The target is the dinitrogenase iron-molybdenum cofactor biosynthesis domain-containing protein from Campylobacterales.

Target sequence: MNRIVFPTNENMSYLSKVESSFEESNYLTVLDVTGQNITEVKLIKNTHPHTSDDIIKECKENHFNVLILPNKENLPIEELKENGTSVFIATEHKNVLSTFSDFVQDKLIKVK

Starting minibinder sequence: SKKEQLRELRKELRMAKASEAFMINHLNDMIRDTKKYGGPDAKKHIKELRKAIKQVIRMKKRQKKTIKRRIKAVKAQ

This is the structural model for those sequences.
Amino acid sequence: MNRIVFPTNENMSYLSKVESSFEESNYLTVLDVTGQNITEVKLIKNTHPHTSDDIIKECKENHFNVLILPNKENLPIEELKENGTSVFIATEHKNVLSTFSDFVQDKLIKVK
Amino acid sequence: SKKEQLRELRKELRMAKASEAFMINHLNDMIRDTKKYGGPDAKKHIKELRKAIKQVIRMKKRQKKTIKRRIKAVKAQ
């Protein structure tokens, strides 16, 4: 089972738009995935981590294996990877469902 | 082995069907909630939710077709 996390401002589950900022979005939308299959969808209120260490701690404690968003700026990419979180680049202005569909079709660029 | 590959592929197919049902049930629950509490944008949101159901069906149809093709390929070896 993998946990895939998206920064979102809306509480619309799969329809929520994927936002650019991991730390500034209102929520995190989390998919529990086995293979290519979504088995659960959760909404978490964003804690707004201020430092790289806080971002890493949050991803580790929540077991986020994959983070998908349009902009990798200000993310500690190498430390996230070392702690089990891979980052992928989303297309702007798409929702969670469309972005997940792109992800399972290998259409997204993995950072590094 | 070939037999293990087929077992895993058949399991993937069952899981794809179960995930499809889960996602559609979740979206239908959201439609029901939107009809009950949706406010002035309810009709627009329901339209978007119905489009999402169609998207799920298309996405899962593609996934299932790919799994079925792999099953045929393994059987042909």

All structures and binding effects described here are predicted by computation, and none has been measured in a laboratory.

## Mutant 1: M15R

M15R, in the binder's first helix, scores about the same as the starting design. Met15 rests against target Thr34, whereas arginine only grazes Thr34 and Asn37, so the methionine contact probably contributes little. The starting design remains the current lead.

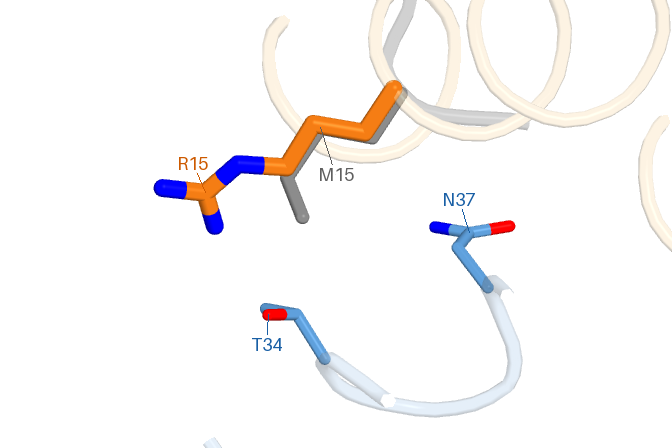
M15R, with the old side chain in gray, the new one in orange, and target Thr34 and Asn37 in blue. Only one of the repeated predictions is pictured each time, with dashes for its possible hydrogen bonds; the text goes by what most predictions agree on, which may be fewer bonds.

## Mutant 2: H26Y

With H26Y, further along helix 1, the design is expected to be a weaker binder. His26 hydrogen-bonds to target Tyr14 and lies against both Tyr14 and Val41. Tyrosine touches target Ser13 and Tyr14 without that bond, and its larger ring may fit less well here.

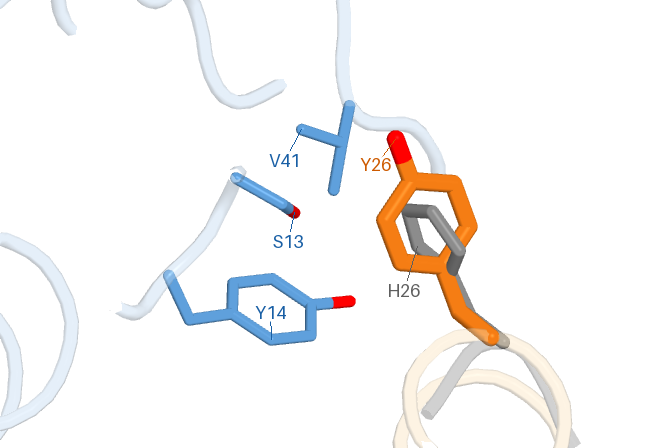
H26Y beside target Ser13, Tyr14 and Val41.

## Mutant 3: S19W and H26V

Together, S19W and H26V in helix 1 score far below the current lead. Ser19 normally contacts target Asn37 and hydrogen-bonds to the backbone of Ile38, while binder His26 bonds to target Tyr14. The mutant cannot be placed reliably on the target. Replacing two polar contacts with hydrophobic side chains is a plausible cause, but their effects cannot be separated.

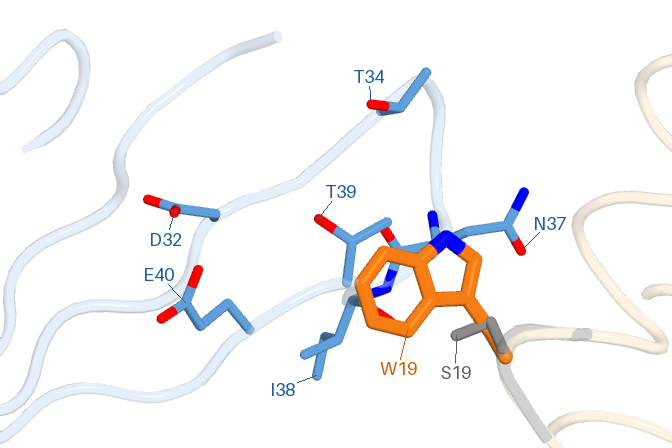
S19W, overlaid on the earlier design's pose, with target Asp32, Thr34 and Asn37 through Glu40.

## Mutant 4: E12T and Q55W

The mutant carrying E12T and Q55W is expected to be a much weaker binder. Position 12 in helix 1 only brushes target Asn37 either way. In helix 2, tryptophan keeps Gln55's contact with target Leu97 and reaches Ser101, but gives up the hydrogen bond to Ser98. Binder Val56 and Met59 also lose their packing, suggesting that the bulky ring displaces its neighbors.

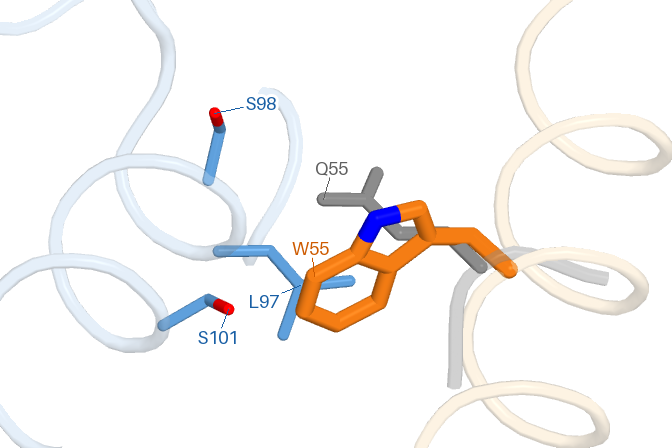
Q55W near target Leu97, Ser98 and Ser101.

## Mutant 5: L27F

L27F, in helix 1, scores far below the current lead. Phenylalanine retains leucine's contact with target Tyr14 and adds Leu97. Elsewhere, binder Lys60 gains a hydrogen bond to the backbone of target Gln36, and binder His26 loses touch with target Val41. These contacts do not explain so large a drop.

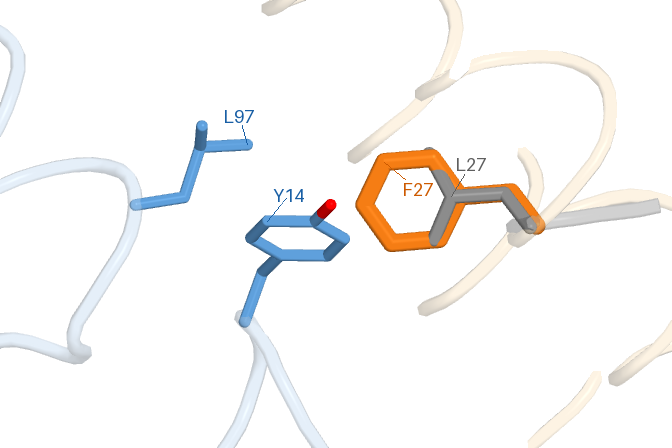
L27F with target Tyr14 and Leu97.

## Mutant 6: S19N

S19N, in helix 1, scores above the starting design and becomes the current lead. Like serine, asparagine contacts target Asn37 and hydrogen-bonds to the Ile38 backbone. The differences lie elsewhere: binder Met59 gains target Leu97 and Phe100, and binder Lys60 bonds to the backbone of target Gln36, while contacts with target Thr34, Glu40 and Val41 disappear. The longer side chain may preserve the anchor while letting helix 2 settle closer.

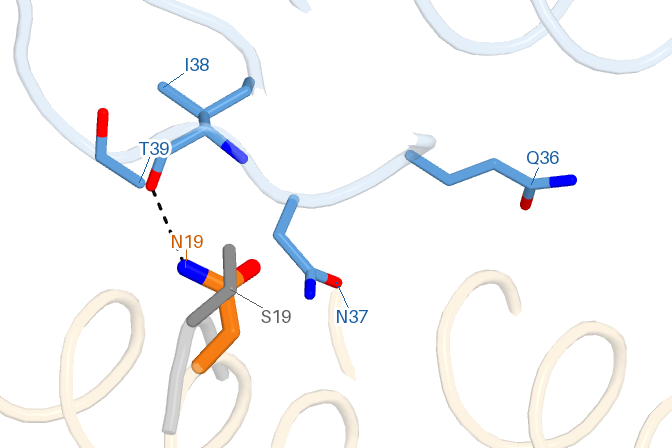
S19N alongside target Gln36, Asn37, Ile38 and Thr39.

## Mutant 7: A16Q and K60E

Adding A16Q and K60E is expected to give a much weaker binder, and no dependable binding arrangement emerges. In the current lead, Ala16 in helix 1 only skims target Asn37, while Lys60 in helix 2 hydrogen-bonds to target Asn37 and the Gln36 backbone. Glutamate reverses the charge and cannot donate such bonds, making K60E the likelier cause, although A16Q may contribute.

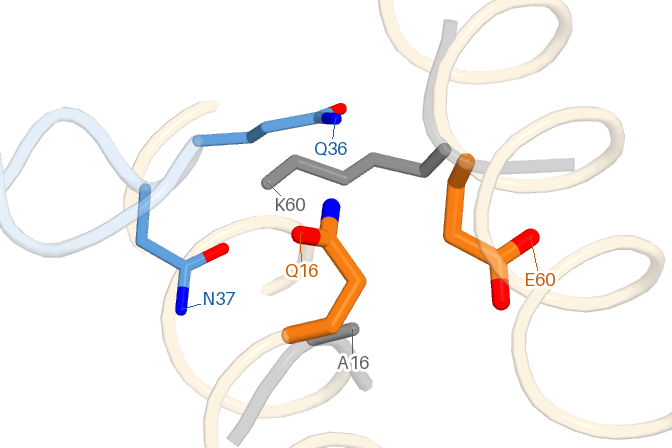
K60E and A16Q, overlaid on the earlier design's pose, with target Gln36 and Asn37.

## Mutant 8: K60Y

K60Y alone scores far below the current lead, and its placement on the target is uncertain. Tyrosine can donate a hydrogen bond, but its rigid ring probably cannot reproduce the way lysine's flexible, positively charged side chain reaches target Gln36 and Asn37.

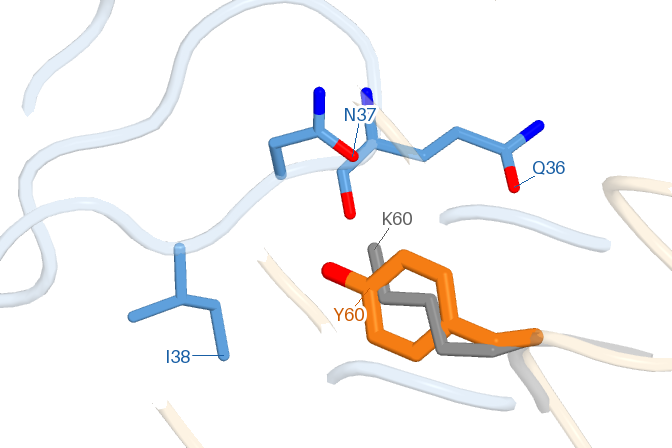
K60Y, overlaid on the earlier design's pose, with target Gln36, Asn37 and Ile38.

## Mutant 9: A52F and Q55D

With A52F and Q55D in helix 2, the design is expected to be a far weaker binder. Ala52 only grazes target Leu15 and Leu97, whereas phenylalanine presses against both and Asn95. Binder Asp55 loses glutamine's contacts with target Leu97 and Ser98, and helix 1 loses packing against target Tyr14 and Thr39. The ring may act as a wedge, the aspartate may be too short, or both.

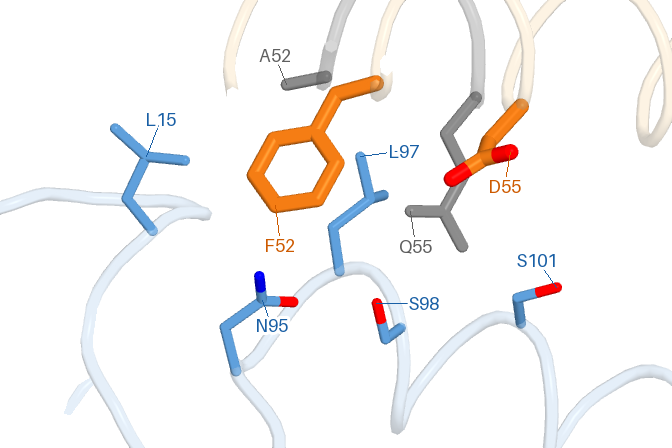
A52F and Q55D facing target Leu15, Asn95, Leu97, Ser98 and Ser101.

## Mutant 10: M23V and M59Q

M23V with M59Q scores level with the current lead and is not kept. Met23 in helix 1 sits against target Tyr14 and Ile38, and Met59 in helix 2 against target Leu97, Phe100 and Ser101. Both replacements make only glancing contacts. New packing, of binder Met30 with target Tyr14 and binder Glu48 with target Leu15, may compensate.

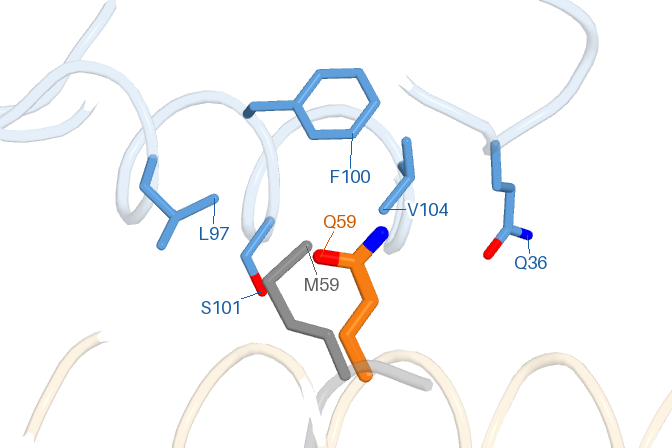
M59Q among target Gln36, Leu97, Phe100, Ser101 and Val104.

## Mutant 11: F22Y and V56K

The pair F22Y and V56K scores far below the current lead and yields no trustworthy complex. Phe22 in helix 1 normally leans on target Thr39, and Val56 in helix 2 on target Leu97. Burying a hydroxyl or a charge is often costly, so either mutation could be responsible.

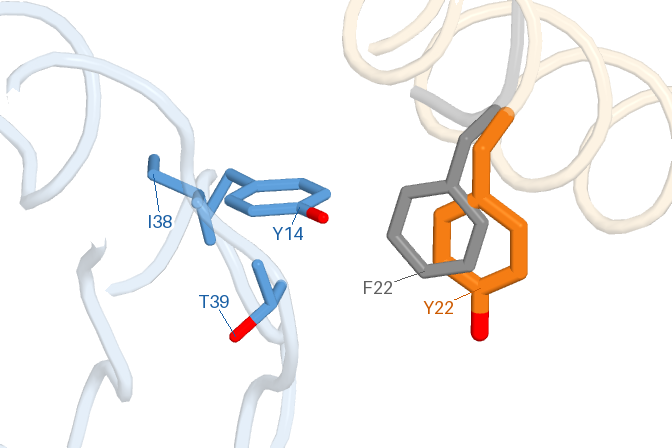
F22Y, overlaid on the earlier design's pose, with target Tyr14, Ile38 and Thr39.

## Mutant 12: E48D and L49A

E48D and L49A in helix 2 leave predicted binding about unchanged, so the current lead stays. Position 48 hardly reaches target Leu15 with either side chain, and Ala49 gives up most of leucine's contact with it. Binder Leu27 now meets that residue, possibly making up the difference. Target Tyr14 also switches its hydrogen bond from binder His26 to the backbone of binder Met23.

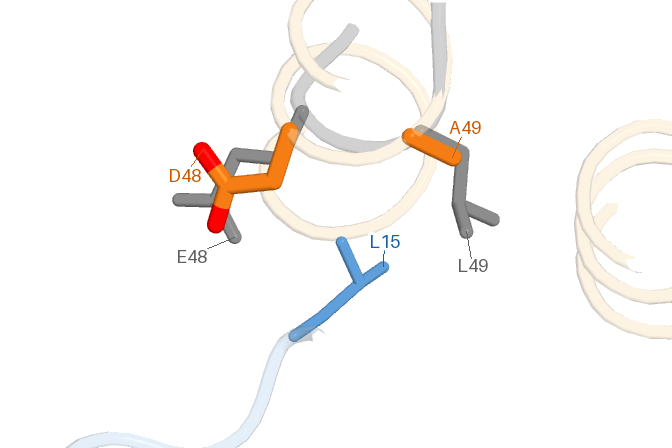
L49A and E48D next to target Leu15.

## Mutant 13: R62Q

The R62Q mutant is expected to be a weaker binder. Arg62 in helix 2 lies against target Gln105, while the shorter, neutral glutamine finds no lasting partner. Arginine's reach, and perhaps its charge, appears useful here.

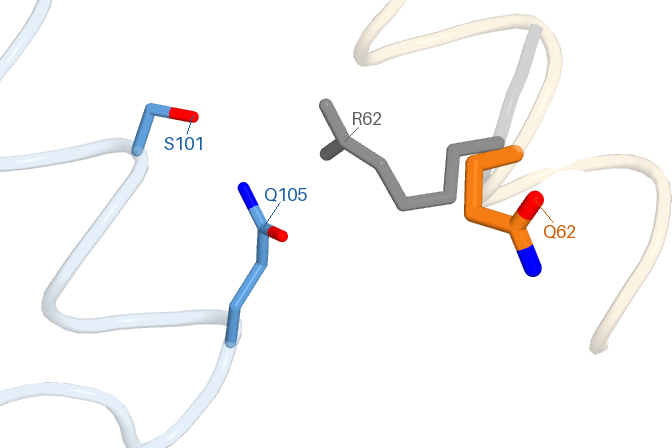
R62Q near target Ser101 and Gln105.

## Mutant 14: N19F and M30Y

N19F and M30Y in helix 1 score far below the current lead, with no reliable placement on the target. Phenylalanine's side chain cannot replace Asn19's hydrogen bond to the backbone of target Ile38, and tyrosine adds bulk where Met30 meets target Ser13. Position 19 may not accommodate aromatic rings, though both this mutant and the one with S19W carry a second mutation.

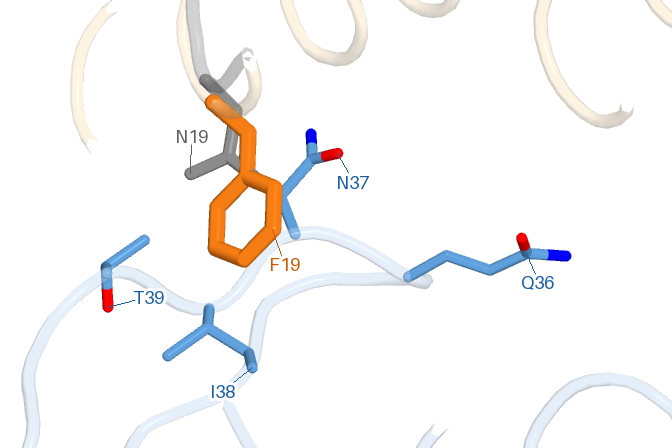
N19F, overlaid on the earlier design's pose, with target Gln36 through Thr39.

## Mutant 15: A52G and Q55E

Combining A52G and Q55E in helix 2 is expected to give a stronger binder, and both join S19N in the current lead. Gly52, like alanine, only brushes target Leu15 and Leu97. Binder Glu55 stays against target Leu97 but hydrogen-bonds to Asn95 instead of Ser98.

Helix 1 adjusts too: the Met23 backbone bonds to target Tyr14, binder His26 moves its bond to target Ser13, and binder Leu27 gains target Leu15. Meanwhile, binder Leu49 and Val56 lose target Leu15 and Leu97, respectively. Glutamate preserves glutamine's length and glycine may allow a closer fit, but neither can be credited alone.

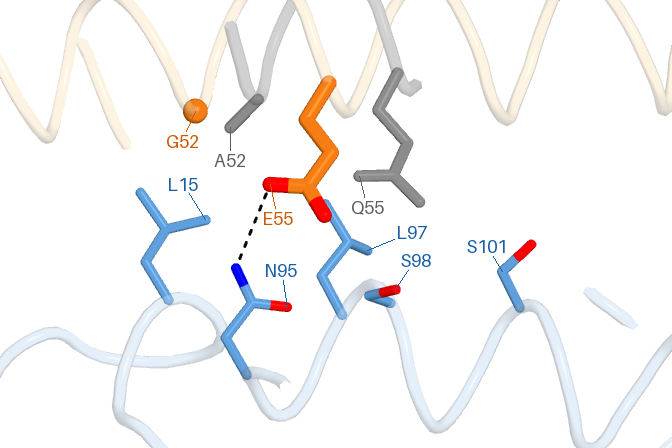
Q55E and A52G facing target Leu15, Asn95, Leu97, Ser98 and Ser101.

## Mutant 16: M23R

M23R, in helix 1, scores below the current lead. Arginine keeps methionine's packing with target Tyr14 and Ile38 and adds a hydrogen bond to the Ile38 backbone. However, position 23's backbone bond to target Tyr14 disappears, and binder Phe22 and His26 lose their contacts. Accommodating the long, charged side chain seems to cost more than its new bond returns.

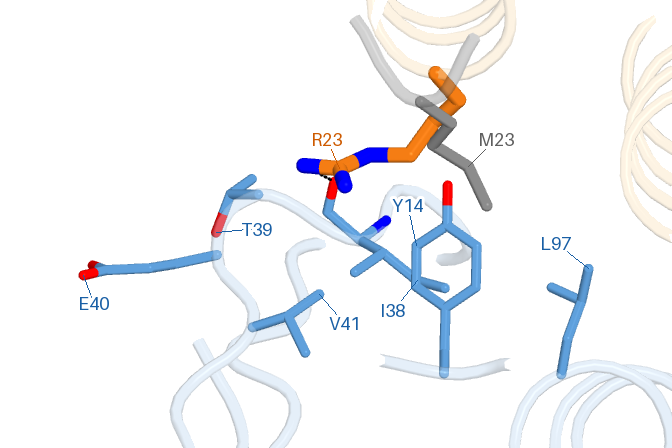
M23R among target Tyr14, Ile38 through Val41, and Leu97.

## Mutant 17: M15D

M15D scores on a par with the current lead and is not carried forward. Both side chains only skim target Asn37. Together with M15R, this suggests that this helix 1 position is peripheral enough to accept either charge.

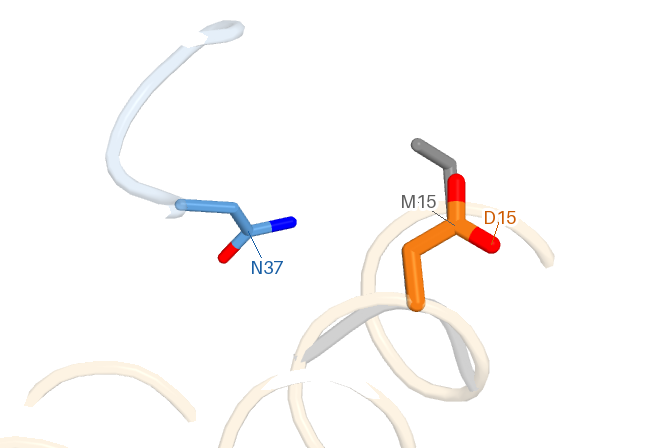
M15D beside target Asn37.

## Mutant 18: Q5M and L49A

With Q5M and L49A, binding is expected to stay about the same, and neither is kept. Position 5 in helix 1 has no persistent target contact either way. In helix 2, Leu49 now rests on target Met12, whereas alanine only grazes target Leu15. As with the earlier L49A mutant, the leucine appears dispensable.

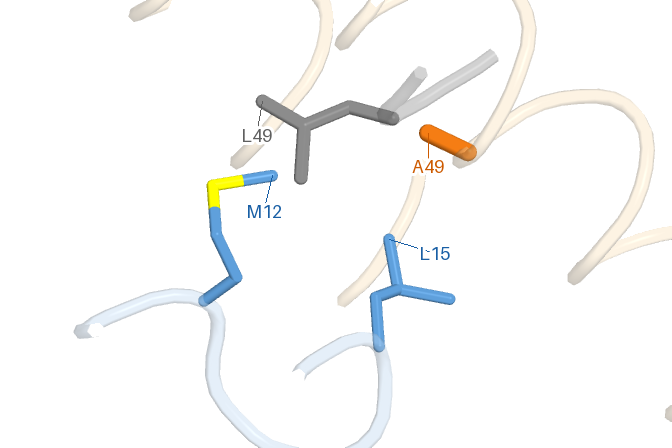
L49A with target Met12 and Leu15.

## The final design

The best design carries S19N, A52G and Q55E, and is expected to be a much stronger binder than the starting design.

Final sequence: SKKEQLRELRKELRMAKANEAFMINHLNDMIRDTKKYGGPDAKKHIKELRKGIKEVIRMKKRQKKTIKRRIKAVKAQ

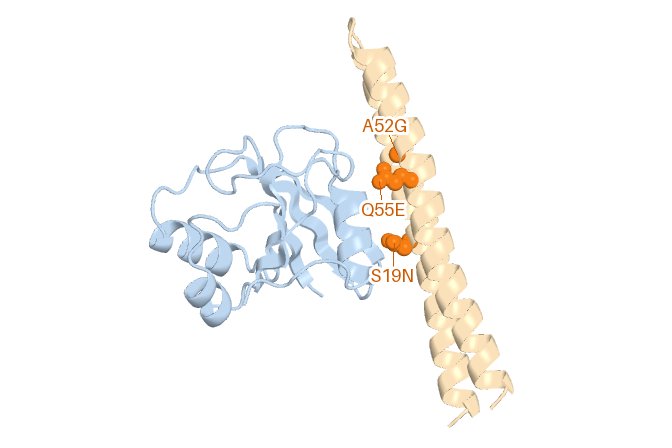
The final complex, with the target in pale blue, the binder in pale orange, and the side chains that differ from the start as orange spheres.

## What this target wants from a binder

The predictions favor hydrogen-bond donors facing target Asn37 and Ile38: a compact amide at binder position 19, lysine at 60, and the supporting Gln63. Around the target loop from Met12 to Leu15, they favor binder His26 among nonaromatic hydrophobic residues at 23, 27 and 30, with binder Phe22 nearby against target Thr39.

Along helix 2, the preferred combination is a tiny residue at 52 and glutamate at 55, long enough to reach target Asn95 and Leu97. Binder Val56 and Met59 supply hydrophobic packing, and Arg62 extends to target Ser101 and Gln105. Binder positions 5, 15, 48 and 49 appear tolerant of change.

The predictions disfavor tyrosine at binder positions 26 and 60, phenylalanine at 27, arginine at 23 and glutamine at 62. Paired mutations also argue, less conclusively, against large aromatics at 19, 52 and 55, and against added polarity at 22 or 56. Overall, they favor modest changes that preserve polar anchors over added bulk.